Client: What surface of the target, an HNH nuclease domain-containing protein, does my minibinder cover?

Target: MKIPKEDLTLEMLEKVLKYDALTGHLTWISKSCNKRIVIGSRAGSLHKASGYRHITIFGTTYGEHIICYYMYNRQWPKGHVDHDNHIRDDNRAVNLKDTTMLQNMRNRGAISNTITGHQGIWYCKRRDRYVAEITMNRKKVWQRTFKTANEAAICRAEKLIELGFHENHGLETKGN

Starting binder: SAEEQLRLLNRIVESALQVLRENLGDPPSEEDREDWDRLSERLMRVRRRERARILEEAARAAQ

Folding the sequences together gives this model.
């Protein structure tokens, strides 16, 4: 049986899972979701490529940190949930923040030269493409266009790492 | 320093992941899952490689 997110209640969750806010662990207390569940075992699994933990509850897959947030705060997050210490499988309650509020506050408090609100990435309406650029010492050292903001962000991050850690043009070389 | 390099690396990676979360969701819908997996895996591979390099250099320098 598949239950969509909008129908998943705290009562349903508390019948199948126990959340330990101090360890960040979800533990199965019922087999209602899946006959292969071992009661008492840690729910969810690590997605090694991303570092996030995921959990499937009544046929729907969630970020484990989202479920932890929901069970602890008794409300779904309004945006996504971020890990304060940047360790993605550390789902202790004190480490989980609803980032929509923080992102909105940062965006409102800063003057941005980008349409997307992300540093060094902007949308060119005329070309219908996203532009990623890197500026070092007031000089543009790299620029490339992409069809999506997601690809622009990833490629820009890869280039920053290349420039900062592998070449004499990077931030580390100047910071000696 | 290794600590400064790790902080910079984490900042770069998290900035990119924030864009993915805003555009694809957390976790992504089924239709966006392939893009999420492809892009996040690509970024995490670079992060793992660079983090290992930073820590190895720090260990060698401490000898």
């Amino acid at each position: 049986m598949k239950i969509p997110k909008e129908d998943l209640t705290l009562e349903m969750l508390e019948k199948v899972l126990k959340y330990d806010a101090l360890t960040g662990h979800l533990t199965w207390i019922s087999k209602s979701c899946n006959k292969r569940i071992v009661i008492g075992s840690r729910a969810g699994s690590l997605h090694k490529a991303s570092g996030y933990r995921h959990i499937t509850i009544f046929g729907t897959t969630y970020g484990e940190h989202i479920i932890c947030y929901y069970m602890y705060n008794r409300q779904w997050p309004k945006g996504h949930v971020d890990h304060d210490n940047h360790i993605r499988d550390d789902n202790r309650a004190v480490n989980l923040k609803d980032t929509t509020m923080l992102q909105n506050m940062r965006n409102r408090g800063a003057i941005s030269n980008t349409i997307t609100g992300h540093q060094g990435i902007w949308y060119c309406k005329r070309r219908d493409r996203y532009v990623a650029e890197i500026t070092m010492n007031r000089k543009k050292v790299w620029q490339r266009t992409f069809k999506t903001a997601n690809e622009a962000a990833i490629c820009r991050a890869e280039k920053l790492i290349e420039l900062g850690f592998h070449e004499n043009h990077g931030l580390e070389t100047k910071g000696n | 320093s290794a600590e400064e390099q790790l902080r910079l690396l984490n900042r770069i990676v998290e900035s990119a992941l924030q864009v993915l979360r805003e555009n694809l969701g957390d976790p992504p819908s089924e239709e966006d899952r392939e893009d999420w997996d492809r892009l996040s895996e690509r970024l995490m591979r670079v992060r793992r490689r660079e983090r290992a390099r930073i820590l190895e250099e720090a260990a060698r320098a401490a000898q």

Consultant: Its two helices lie mainly along a helical stretch of the target, from Asn150 past Ile154 and Ile161 to Phe165 and His166. All structures and binding changes here come from a model's assessment of each variant, not from measurement.

Client: Is the binder mutation Leu8 to Met bad news for binding?

Consultant: No, the prediction is neutral. In the first helix, leucine touches the target's Phe165 and Leu171, while methionine keeps only Phe165. The starting design remains our reference.

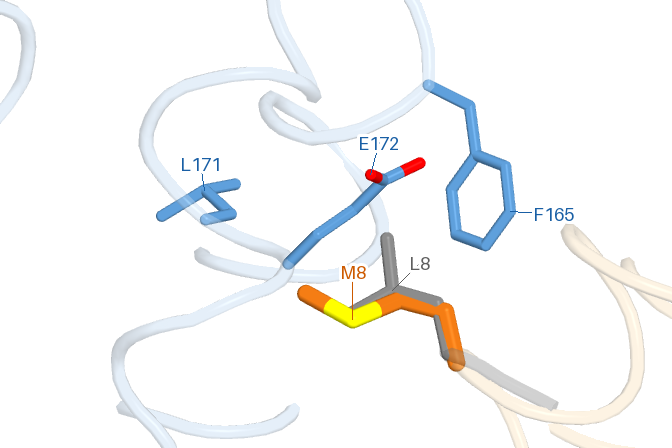
Leu8 to Met near the target's Phe165 and Leu171, with the old side chain gray, the new one orange and target residues blue. These views use one predicted model apiece and draw its polar contacts as dashes; the text goes by what most predictions agree on, which may be fewer bonds.

Client: Hypothetically, would Leu9 to Trp weaken or strengthen the binder's hold?

Consultant: It is predicted to weaken it, so it is dropped. Leucine rests against the target's Ile161 and Phe165. Tryptophan may be too bulky, but the variant cannot be placed reliably, so that is a guess.

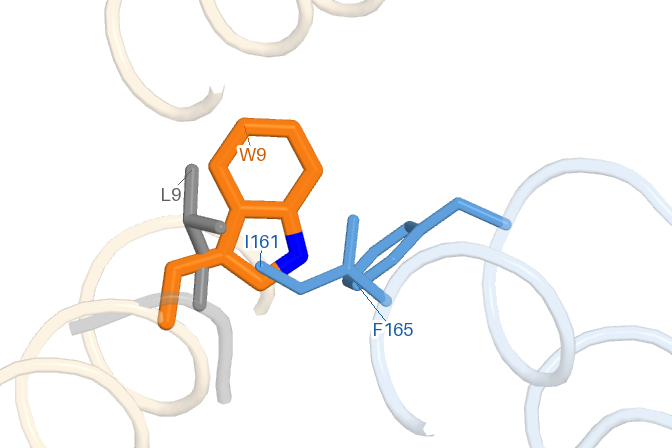
Leu9 to Trp beside the target's Ile161 and Phe165.

Client: Does Asp35 to Glu leave binding unchanged?

Consultant: No, predicted binding goes up, making this the reference. Aspartate, in the second helix, has no stable contact. The longer glutamate reaches the target's Asn150 and hydrogen-bonds to it, apparently outweighing the like charge of nearby Glu151. The binder also shifts, its Arg53 bonding to the target's His166.

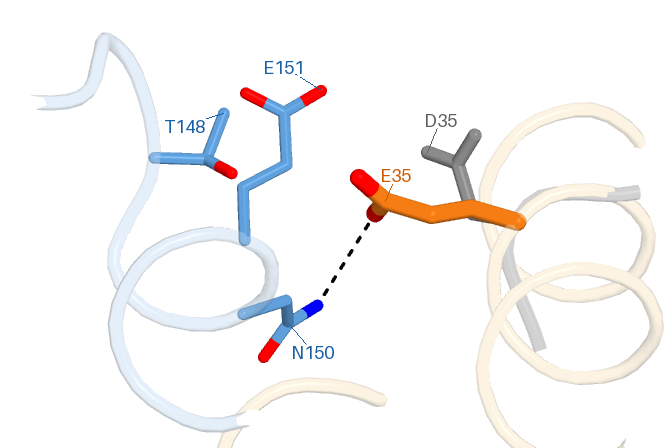
Asp35 to Glu near the target's Thr148, Asn150 and Glu151.

Client: What is the expected effect of Leu39 to Val?

Consultant: It is expected to diminish binding, so leucine stays. Leucine spans the target's Asn150 and Ile154, whereas valine reaches only Ile154. The shorter side chain probably seats the helix less well.

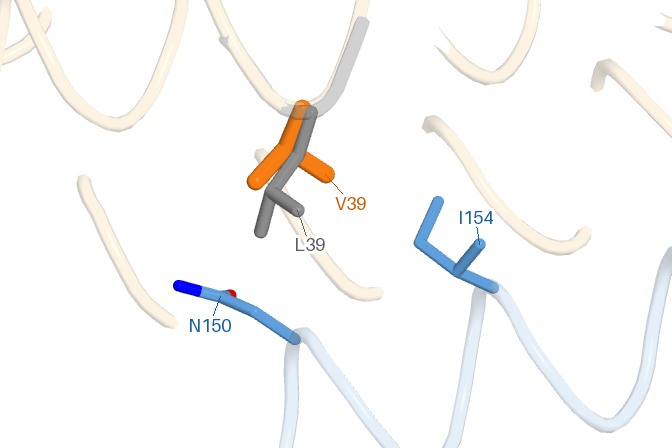
Leu39 to Val beside the target's Asn150 and Ile154.

Client: Briefly: Pro28 to Ala with Glu35 to Pro?

Consultant: They greatly impair predicted binding and are discarded. Loop position 28 makes no lasting contact either way. Proline at 35 gives up the bond to the target's Asn150 and may distort the helix, though this round cannot separate the mutations.

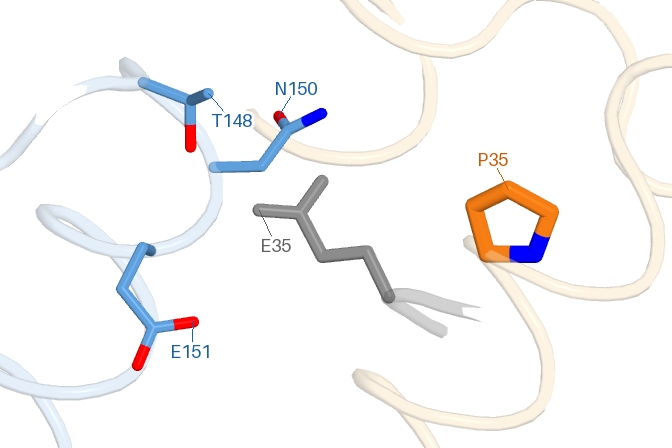
Glu35 to Pro near the target's Thr148, Asn150 and Glu151.

Client: Is the effect of Ser15 to Glu with Ile54 to Phe positive, negative or null?

Consultant: About null in the model, so the reference stands. Position 15 trades a hydrogen bond to the target's Gly117 backbone for one to Thr116. Either residue at 54 leans on the target's Phe165.

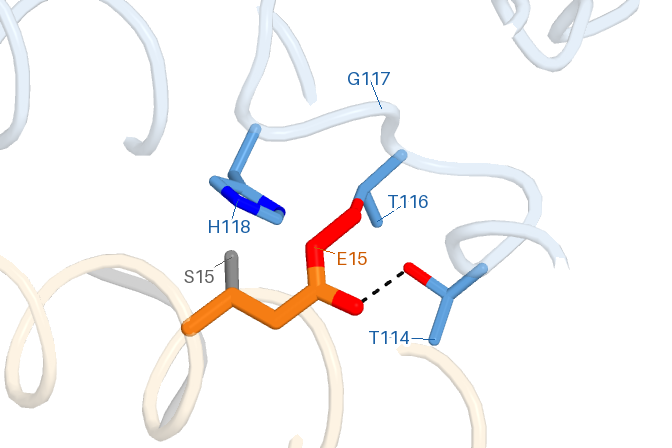
Ser15 to Glu by the target's Thr116 and Gly117.

Client: Is Leu8 to Val bad news?

Consultant: No, predicted binding holds about level, and we keep leucine. Valine loses touch with the target's Phe165. Together with the methionine result, that suggests position 8 contributes little.

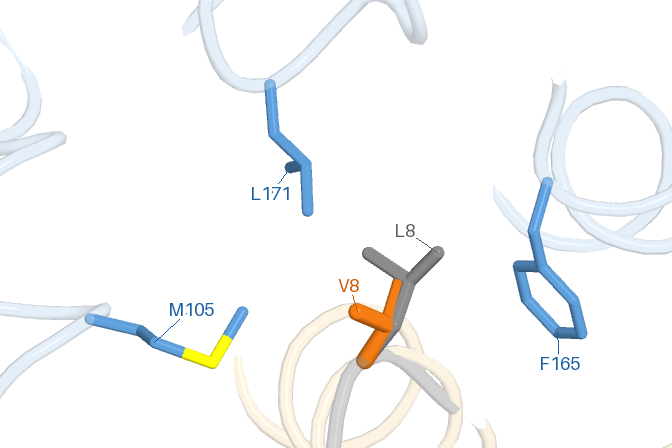
Leu8 to Val near the target's Phe165 and Leu171.

Client: Would Gly25 to Tyr help or hurt?

Consultant: It is predicted to hurt, so glycine stays. This loop residue has no regular partner, and tyrosine only grazes the target's Arg106. Contacts don't explain the drop; perhaps the loop needs glycine's flexibility.

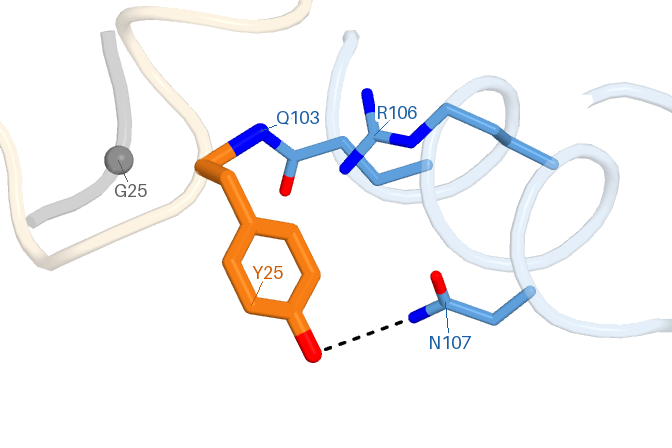
Gly25 to Tyr near the target's Gln103, Arg106 and Asn107.

Client: Do Leu20 to Ile and Asp26 to Ala together leave binding unchanged?

Consultant: No, modelled binding goes down, and neither is kept. Isoleucine retains leucine's contacts with the target's Asn150 and Ile154, and loop position 26 has no steady contact before or after. The binder shifts, breaking hydrogen bonds from its Asn23 and Arg53, but either mutation could be responsible.

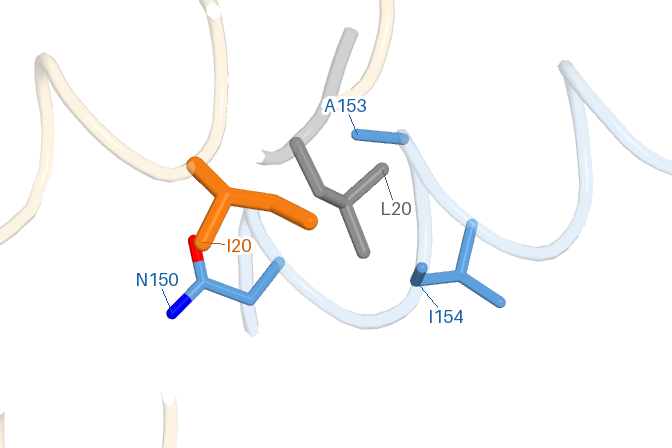
Leu20 to Ile beside the target's Asn150 and Ile154.

Client: What should I expect from Glu50 to Gln?

Consultant: Enhanced binding is predicted, and this becomes the reference. Glutamate, in the second helix, touches the target's Ile161 and hydrogen-bonds to His166. Glutamine loses that bond but lies against both Ile161 and Phe165. A neutral amide probably suits this greasy patch better than a charge.

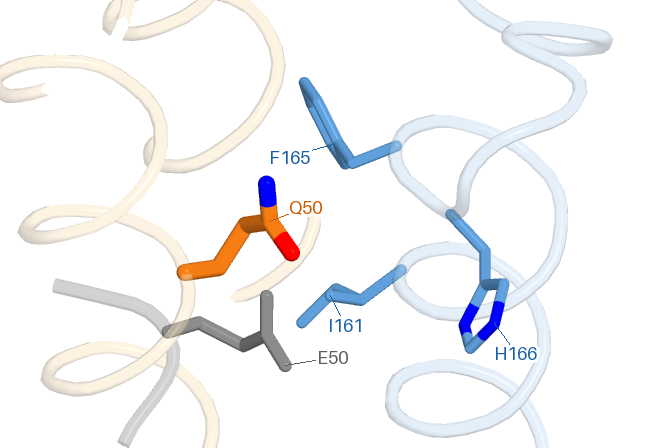
Glu50 to Gln among the target's Ile161, Phe165 and His166.

Client: In short, Glu35 to Tyr?

Consultant: It sharply impairs computed binding, so glutamate stays. The hydrogen bond to the target's Asn150 disappears, and the ring merely brushes Thr148 and Asn150. As with aspartate and proline, missing that bond seems costly.

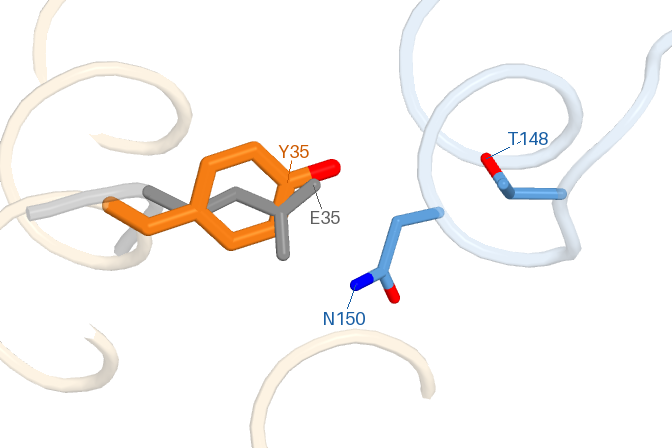
Glu35 to Tyr near the target's Thr148 and Asn150.

Client: Is Arg42 to Lys positive, negative or null for affinity?

Consultant: The predicted effect is negative, so it is set aside. Both form a salt bridge from the second helix to the target's Glu158, but lysine loses arginine's contact with Ile154 and the binder shifts. Keeping the charge is apparently no guarantee.

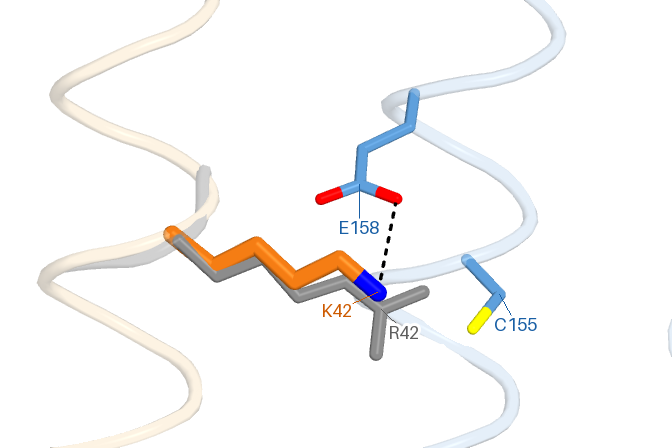
Arg42 to Lys beside the target's Cys155 and Glu158.

Client: Does Leu9 to Lys spell trouble?

Consultant: Yes, predicted binding suffers badly, so leucine stays. Lysine still meets the target's Ile161 but loses Phe165, and other first-helix contacts fall away. A charge likely sits poorly on this hydrophobic surface.

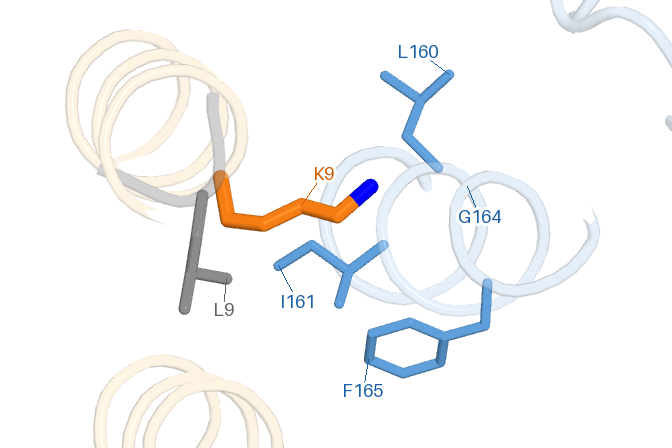
Leu9 to Lys near the target's Ile161 and Phe165.

Client: Would Ala16 to Tyr be a gain or a loss?

Consultant: A large loss in the model, and it is dropped. Alanine sits against the target's Ala153. Tyrosine adds Ala157, Leu160 and a hydrogen bond to Arg156, but the binder's Ile12 loses Ala157 and Leu160. The ring seems to displace a better-fitting neighbor.

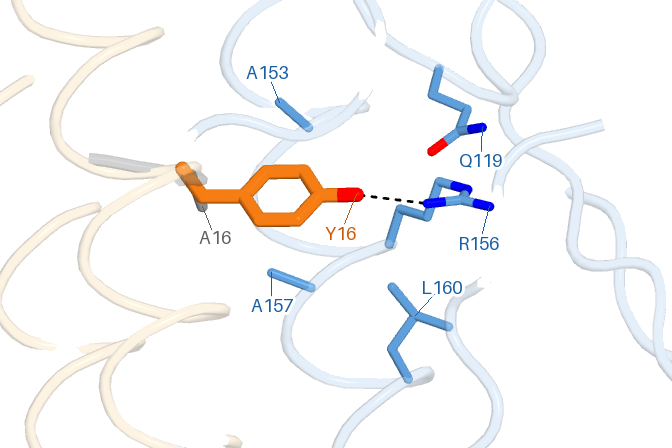
Ala16 to Tyr among the target's Ala153, Arg156, Ala157 and Leu160.

Client: Is binding unchanged by Ile12 to Thr with Arg38 to Lys?

Consultant: No, the prediction falls steeply, so the reference holds. Isoleucine covers the target's Ala157, Leu160 and Ile161; the smaller, polar threonine misses Ile161. Position 38 loses only a glancing contact with the target's Glu151. I suspect threonine, though it isn't isolated.

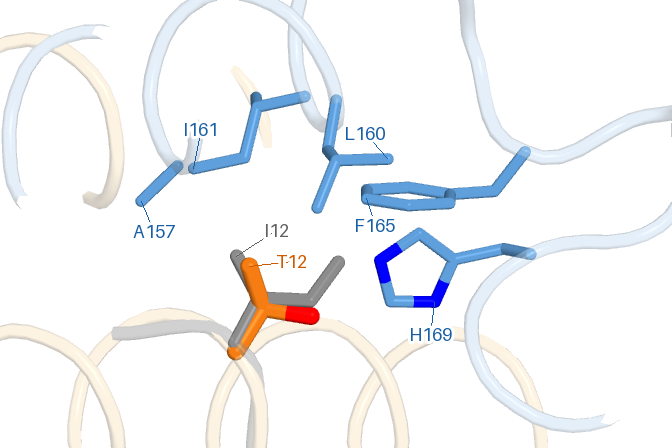
Ile12 to Thr near the target's Ala157, Leu160 and Ile161.

Client: What effect is expected of Leu43 to Asn?

Consultant: Greatly diminished binding is expected, so leucine stays. From the second helix, it covers the target's Ile154 and Ala157, while asparagine keeps only Ile154. Burying a polar amide there is probably unfavorable.

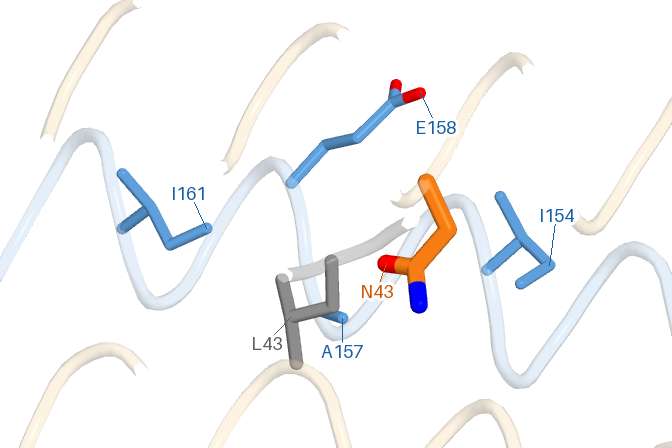
Leu43 to Asn beside the target's Ile154 and Ala157.

Client: Briefly: Glu22 to Thr with Arg42 to Ser?

Consultant: Little predicted effect, and the reference is unchanged. Threonine loses glutamate's hydrogen bond to the target's His118. Serine replaces the Glu158 salt bridge with a hydrogen bond, and the binder's Leu43 backbone bonds there too, perhaps compensating. Serine also lacks the Ile154 contact, so that loss alone may not explain the lysine result.

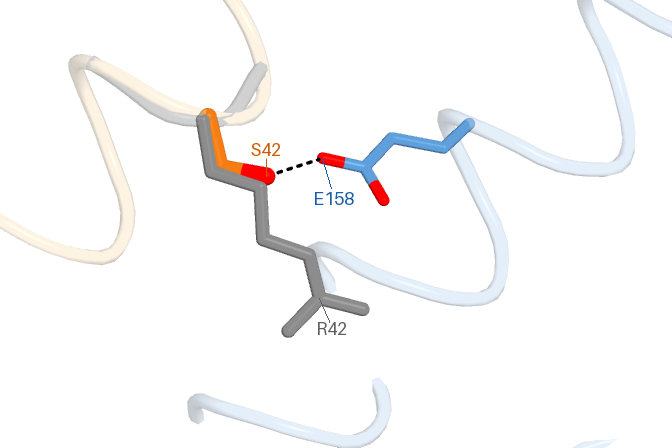
Arg42 to Ser beside the target's Glu158.

Client: Positive, negative or null: Leu9 to Arg with Ile12 to Val?

Consultant: Strongly negative by prediction, so both are discarded. Valine keeps isoleucine's partners, while arginine holds the target's Ile161 but loses Phe165. That echoes lysine at 9, although valine may share the blame.

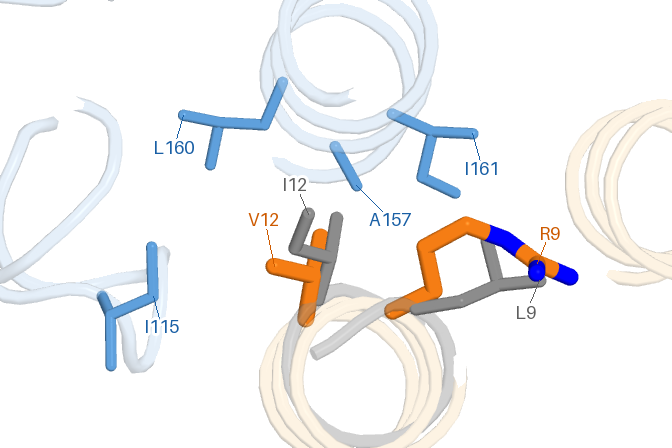
Leu9 to Arg and Ile12 to Val near the target's Ala157, Leu160 and Ile161.

Client: Is Ser15 to Ala with Leu20 to Arg bad news?

Consultant: No, good news: predicted binding rises, and both carry forward. Position 15's faint contact moves from the target's Thr116 and Gly117 to Gln119. Arginine swaps leucine's packing on Asn150 and Ile154 for a hydrogen bond to Asn150, and the binder's Val19 settles against the target's Gln119 and Ile121. The improved fit may come from either mutation or both.

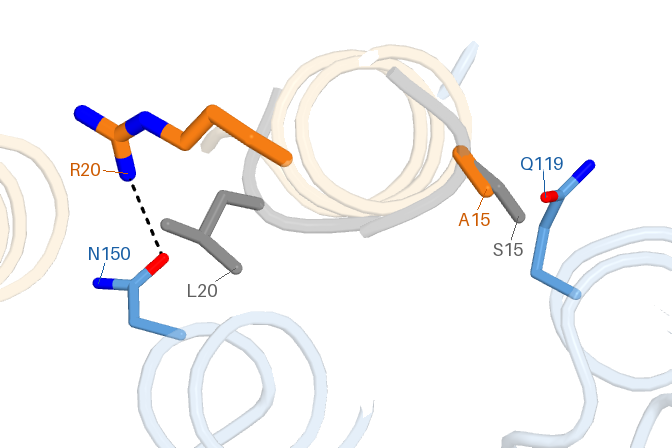
Ser15 to Ala and Leu20 to Arg near the target's Gln119 and Asn150.

Client: Which design comes out best?

Consultant: The one combining Ser15 to Ala, Leu20 to Arg, Asp35 to Glu and Glu50 to Gln. It is predicted to bind far better than the start, with a confidently modelled interface in which Gln50 does bond to the target's His166.

Final binder: SAEEQLRLLNRIVEAALQVRRENLGDPPSEEDREEWDRLSERLMRVRRRQRARILEEAARAAQ

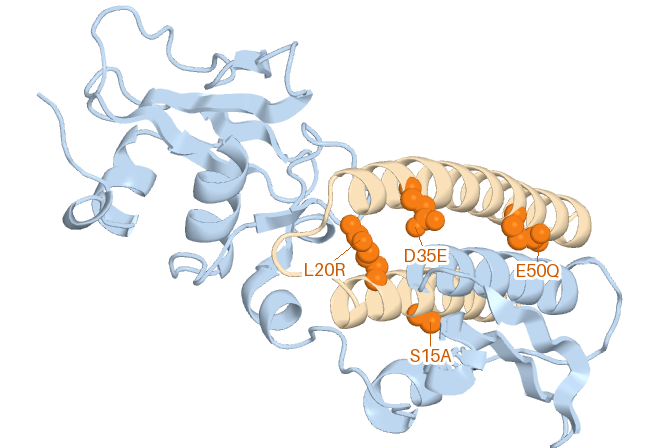
The final complex, with the target pale blue, the binder pale orange and side chains that differ from the start as orange spheres.

Client: So what does this target want from a binder?

Consultant: The predictions favor aliphatic side chains along its hydrophobic stripe: binder Leu9 on Ile161 and Phe165, Ile12 on Ala157, Leu160 and Ile161, and Leu39 and Leu43 on Ile154, with a small Ala16 facing Ala153. At the ends they favor polar groups: Glu35, and possibly Arg20, bonding to the target's Asn150, and neutral Gln50 beside its Phe165 and His166. Binder position 8 is tolerant. They disfavor charge or great bulk at 9, a large ring at 16 or 35, valine at 39, lysine at 42, asparagine at 43, and tyrosine in place of the loop's Gly25.